# Interface mutations in a minibinder designed against shikimate kinase

The target was shikimate kinase.

Target sequence: MQSPDGLPKNIVLIGLMGCGKTTIGRKLQGMLGYPMVDTDQLIEEKAGMTIPEIFARRGEQSFRELESAVLNELSAPNAPRRIIATGGGIIGRKHNRRLLSSLGYVVWLQAPVDVILQRTARNRDRPLLQTDNPREKIEKLLIERSPLYHQIADLELETAGLETEEIACGILESARYHFAAKP

Starting binder sequence: MSELVRLMLRLIRRLARAGNIAGLERMVDILREEVKTSDDPRERAQFIGAKGAAERNIREIERRRAQ

The two are predicted to dock like this:
Amino acid sequence: MQSPDGLPKNIVLIGLMGCGKTTIGRKLQGMLGYPMVDTDQLIEEKAGMTIPEIFARRGEQSFRELESAVLNELSAPNAPRRIIATGGGIIGRKHNRRLLSSLGYVVWLQAPVDVILQRTARNRDRPLLQTDNPREKIEKLLIERSPLYHQIADLELETAGLETEEIACGILESARYHFAAKP
Amino acid sequence: MSELVRLMLRLIRRLARAGNIAGLERMVDILREEVKTSDDPRERAQFIGAKGAAERNIREIERRRAQ
């Protein structure tokens, strides 16, 4: 995982849906020139169907297996450098946490529950949020998943009150302190 | 980079060499507050960077101790 230019091979964005992974990922892509991928999008491409269809036709376990398969492919020895935005549940399996940690620099993006709720209200493609009480579901997911995000994050970042550029610049500054080899 | 950030990075490195998790956690708290209260976007990015350095060192120390 050494980087000859003092930058990580990959920057991996983790966190609940609606925390800003896509927006920050696009900014990082513009700054670094790394292609951006989204693990949920890669899963849909691999399955040939949408995530709700995967859940309905194949079940949640099949979806979790696809998450692991996508991570294995991103970990291939000659894989190019990328900004990797991840699905919010991808950290559930221990194997996936190990792959995410080895991929590169892991950033846990955090946003207030109200912000997540607002952002996810417009996105109907999240089966886990199709419930009568989406706030309660988000709060439960946060309780369940925060220890797992914490376990693998190289940087934990509360995004409220910060602009996209500040966040992206801060991520790069933090990564440079960690991956800088020599002048 | 501001002189304050350079000082904080030097302190983080000393605390990390000492294995001082409590000191690094105090640095994380200070840096989190500096990110919230600084009026200079360039300085905020530098504080985010320093905070990440402190957090990474805490995790490295924890991993070594768990082995």

All structures and binding outcomes described here were computed, and none was measured.

## Contacts with target Leu162 and Tyr177

In step 1, V35I/A53S was likely a wash for predicted binding, and the starting design remained the baseline. In binder helix 2, Ile35 lay against target Leu162 as valine had. In helix 3, Ala53 had rested on target Tyr177, whereas serine only grazed that residue and Ser174.

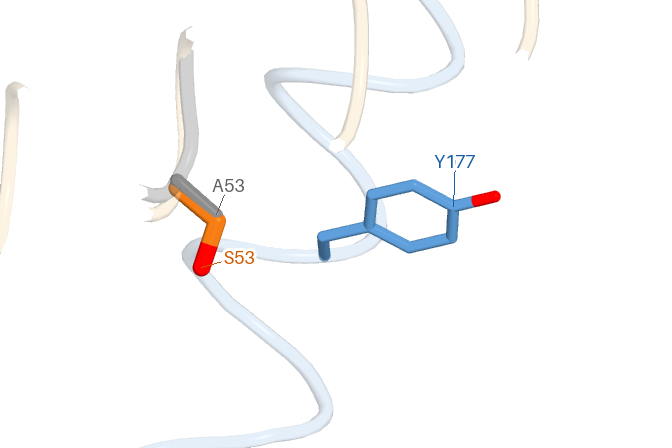
A53S beside target Tyr177, with the old side chain in gray, the new one in orange and the target in blue. These views use one predicted model apiece and draw its polar contacts as dashes; only those that persist from model to model count as bonds in the text.

As for L9N in step 2, the binder ended up with weaker predicted binding, and the mutation was dropped. Leu9, in binder helix 1, had packed against target Tyr177. The variant could not be placed reliably, but a polar amide was plausibly a poorer partner for the aromatic ring.

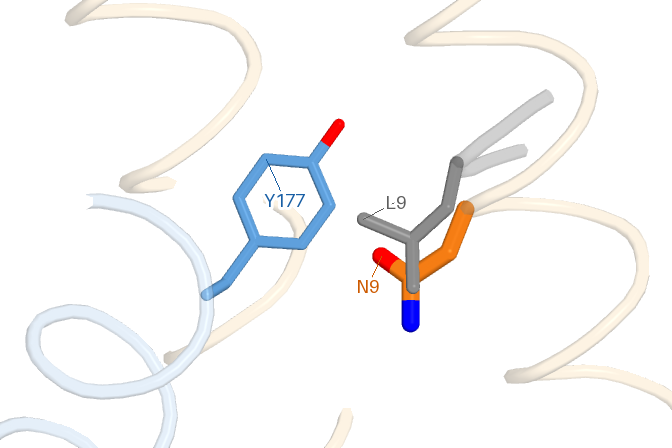
L9N beside target Tyr177.

## Along target residues 150 to 158

Step 3 modeled I48W/G49Q, which appeared to impair binding and was not kept. In binder helix 3, Ile48 had nestled against target Leu155, Leu157 and Gly170, while Gly49 had skimmed target Gly170, Glu173, Ser174 and Tyr177. The new contacts were uncertain. Both mutations added bulk, so either may have crowded the interface.

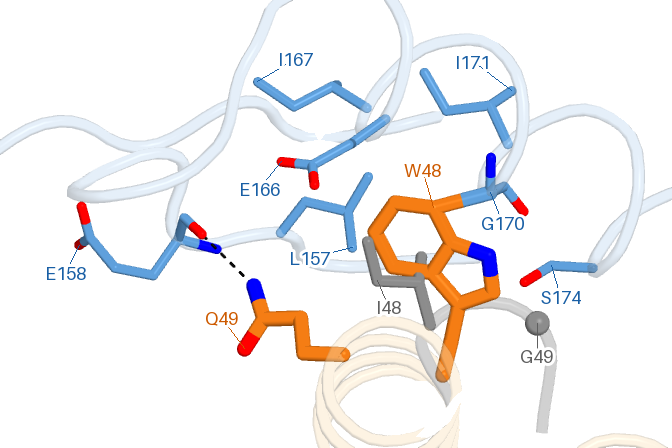
I48W/G49Q with target residues including Leu157, Gly170 and Ser174.

In step 4, the predicted effect of I48S/G52I on binding was negative, and the baseline stood. Serine lacked the branched hydrocarbon that Ile48 had offered the target leucines. Isoleucine added bulk where binder Gly52 had lightly touched target Tyr105, Asp154, Leu155 and Ser174. No dependable pose emerged, leaving both lost packing and crowding as possible causes.

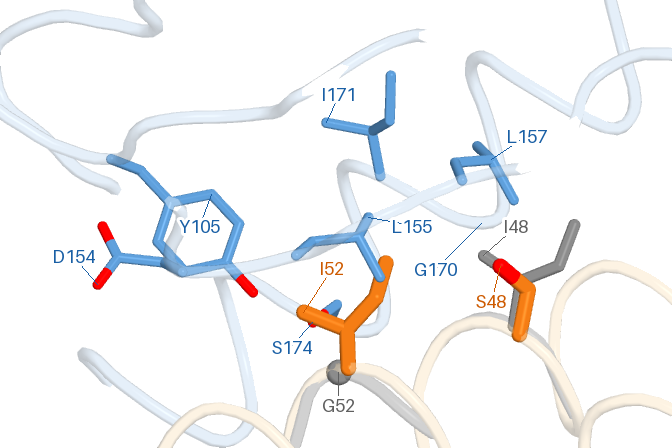
I48S/G52I laid onto the earlier design's pose, with target residues including Tyr105, Leu155, Leu157 and Ser174.

L9V/R59F, in step 5, was likely a setback for predicted binding and was discarded. Valine shortened the side chain that had reached target Tyr177. In binder helix 3, Arg59 had hydrogen-bonded to target His150 and to the backbone of His150 and Ala153, packed against Ala153, and formed a salt bridge with Glu156. Phenylalanine could supply none of those polar bonds, although the variant's placement was uncertain and neither mutation was tested alone.

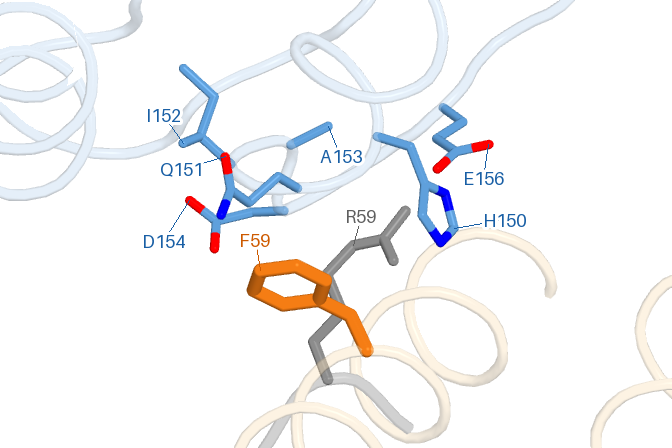
R59F with target residues including His150, Ala153 and Glu156.

As for R32Q in step 6, the binder was predicted to bind about as well as before, and the baseline was unchanged. Arg32, in binder helix 2, had formed a salt bridge with target Glu158, whereas glutamine found no lasting partner. Elsewhere, target Tyr177 gained a hydrogen bond from binder Arg13 and lost its contact with binder Met1. The salt bridge therefore seemed dispensable, or its loss was offset.

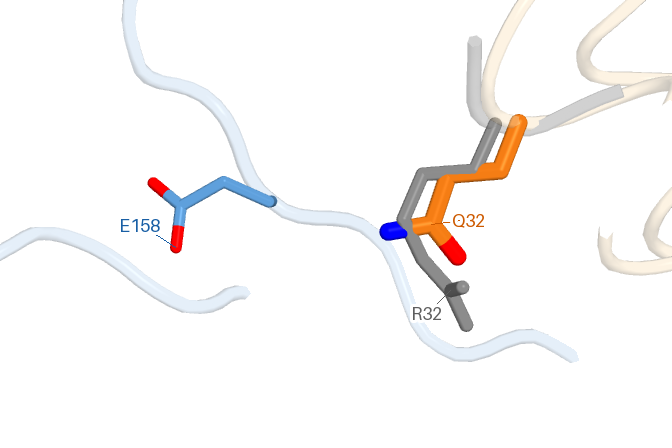
R32Q beside target Glu158.

## From target Glu166 to Tyr177 and the neighboring surface

Step 7 modeled P41S/R59K, which appeared to enhance binding and became the baseline. In binder helix 3, Ser41 kept proline's packing against target Glu166 and added a hydrogen bond to it. Lys59 preserved the bonds to the backbone of target His150 and Ala153 but, in this model, lost arginine's other contacts, including the Glu156 salt bridge. Pairing a hydroxyl with a carboxylate may have helped, but the gain could not be assigned to either mutation.

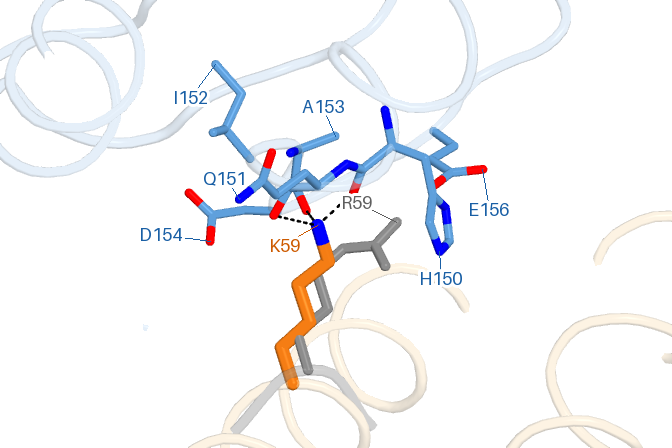
R59K with target residues including His150, Ala153 and Glu156.

In step 8, the computed effect of I48T/E55H on binding was negative, and neither mutation was retained. Threonine offered less nonpolar surface than Ile48 to target Leu155 and Leu157. In binder helix 3, Glu55 had packed against target Glu156 and hydrogen-bonded to its backbone, despite their like charges. Histidine removed that charge pairing, but the variant had no reliable pose to show whether position 48, position 55 or both were responsible.

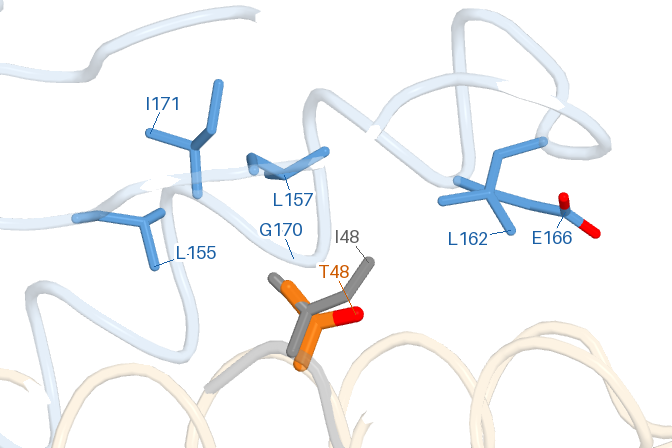
I48T with target residues including Leu155, Leu157 and Gly170.

L9S, in step 9, was predicted to be a setback and was set aside. The model could not settle how this variant sat on the target. As with asparagine, a polar side chain had replaced the leucine that touched target Tyr177, suggesting that this contact depended on hydrophobic surface.

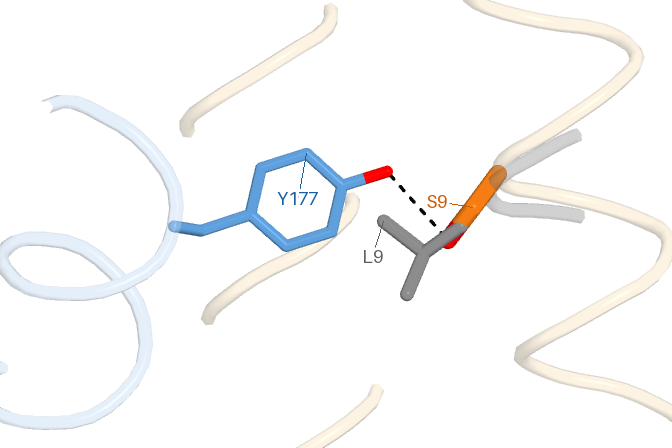
L9S beside target Tyr177.

With R44K in step 10, the binder ended up with better predicted binding, and the mutation was carried forward. In the baseline, Arg44 of binder helix 3 had formed a salt bridge with target Glu166. Lysine kept it and also packed against target Leu162 and Glu166, although binder Glu55 lost its packing on target Glu156. The slimmer side chain may have fitted the nonpolar surface better while still delivering a positive charge.

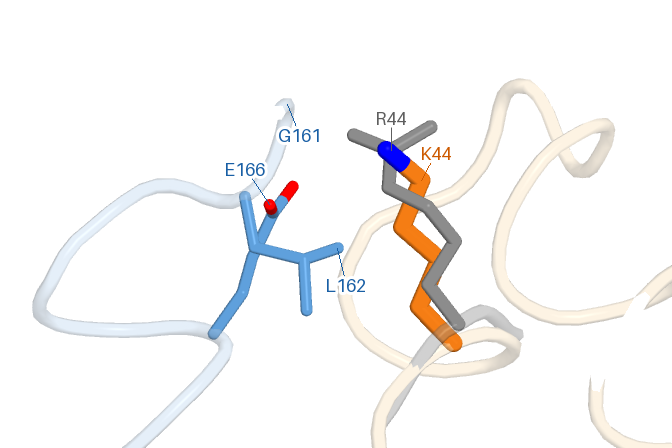
R44K with target Gly161, Leu162 and Glu166.

## The face of binder helix 3

Step 11 modeled K51L/A53Y, which appeared to strengthen binding, and both mutations joined the baseline. Leu51 exchanged lysine's hydrogen bond to the backbone of target Glu156 for packing against Leu155. Binder Ala53 had by then no persistent contact, whereas Tyr53 reached target Tyr177. Binder Glu55 also regained its packing on target Glu156, and binder Lys59 settled against target His150. Broader nonpolar contact plausibly explained the gain, although the share of each mutation was unknown.

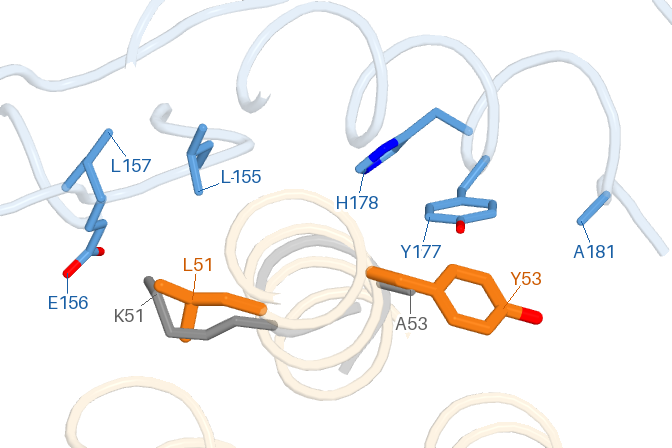
K51L/A53Y with target residues including Leu155, Glu156 and Tyr177.

In step 12, the predicted effect of A45L on binding was strongly negative, and alanine was retained. Binder Ala45 had sat against Cys169 in a target helix. The leucine variant could not be positioned with confidence, but the size of the loss suggested a space suited to a methyl group and too tight for leucine.

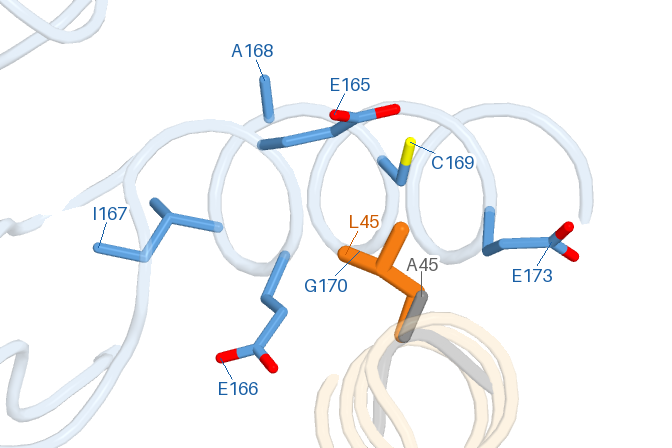
A45L laid onto the earlier design's pose, with target residues including Glu166, Cys169 and Gly170.

A45Q/G52Q, in step 13, was likely a severe setback for predicted binding and was rejected. Long polar side chains replaced both binder Ala45, next to target Cys169, and binder Gly52, which had brushed the surface around target Leu155 and Ser174. Their new contacts could not be established. Crowding was a reasonable inference, since earlier variants enlarging either position had also fared poorly.

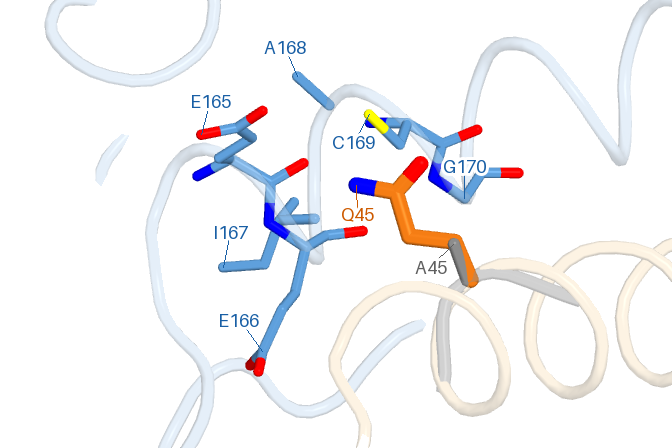
A45Q laid onto the earlier design's pose, with target residues including Glu166, Cys169 and Gly170.

As for G49M in step 14, the binder ended up with far weaker predicted binding, so glycine stayed. Binder Gly49 had made only glancing contact with the target helix, whereas methionine packed against its Glu173, Ser174 and Tyr177. These added contacts did not explain the loss. Possibly the absence of a side chain had let the two helices approach closely, which would also fit the result for I48W/G49Q.

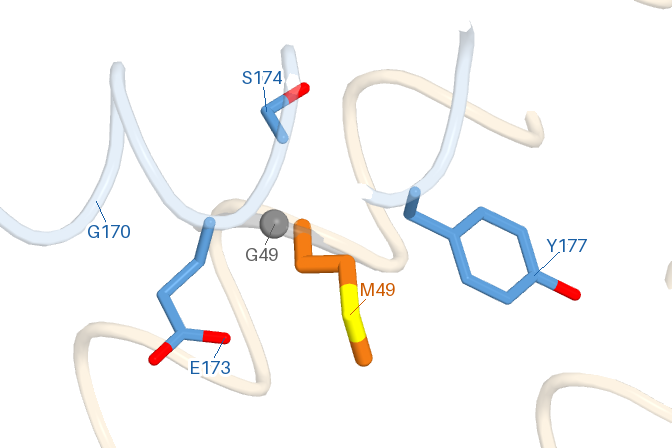
G49M with target Gly170, Glu173, Ser174 and Tyr177.

Step 15 modeled E55Q, which appeared to enhance binding and was adopted. Like glutamate, binder Gln55 packed against target Glu156 and hydrogen-bonded to its backbone, but it placed no negative charge beside that residue. Because shape and contacts were largely preserved, relief of charge repulsion was the simplest interpretation.

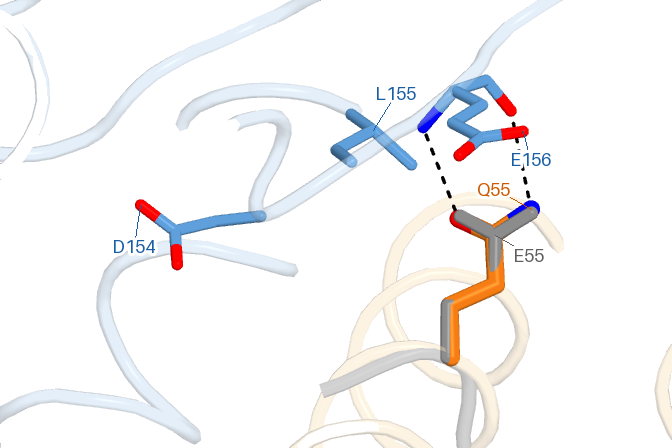
E55Q with target Asp154, Leu155 and Glu156.

## The interface as a whole

The best design carried P41S/R44K/K51L/A53Y/E55Q/R59K and was predicted to bind far better than the starting design. Its interface was modeled with confidence and included a salt bridge between binder Lys59 and target Glu156.

Final binder sequence: MSELVRLMLRLIRRLARAGNIAGLERMVDILREEVKTSDDSREKAQFIGALGYAQRNIKEIERRRAQ

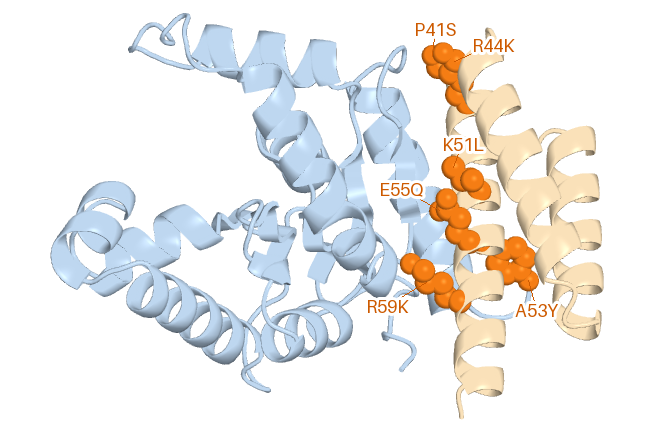
The final complex, with the target in pale blue, the binder in pale orange and side chains that differ from the start as orange spheres.

The predictions favored an interface carried mainly by binder helix 3, with a nonpolar center. Binder Ile48 lay against target Leu155, Leu157 and Gly170, and binder Leu51 against Leu155. Binder Leu9 and Tyr53 met target Tyr177, and binder Val35 met target Leu162. The models also favored keeping binder Ala45, Gly49 and Gly52 small.

Around this center, the preferred binder side chains were polar and suited to the target's acidic residues: Ser41 and Lys44 for Glu166, and neutral Gln55 and positive Lys59 for Glu156. Lys59 also bonded to the target backbone at His150 and Ala153. Binder Arg56 engaged target Asp154 and His178 but was never varied.

The predictions argued against small polar residues at binder position 9, a negative charge at 55 and, most strongly, bulky side chains at 45 or 49. Replacing Ile48 or enlarging Gly52 was also disfavored, although those changes were tested only alongside other mutations.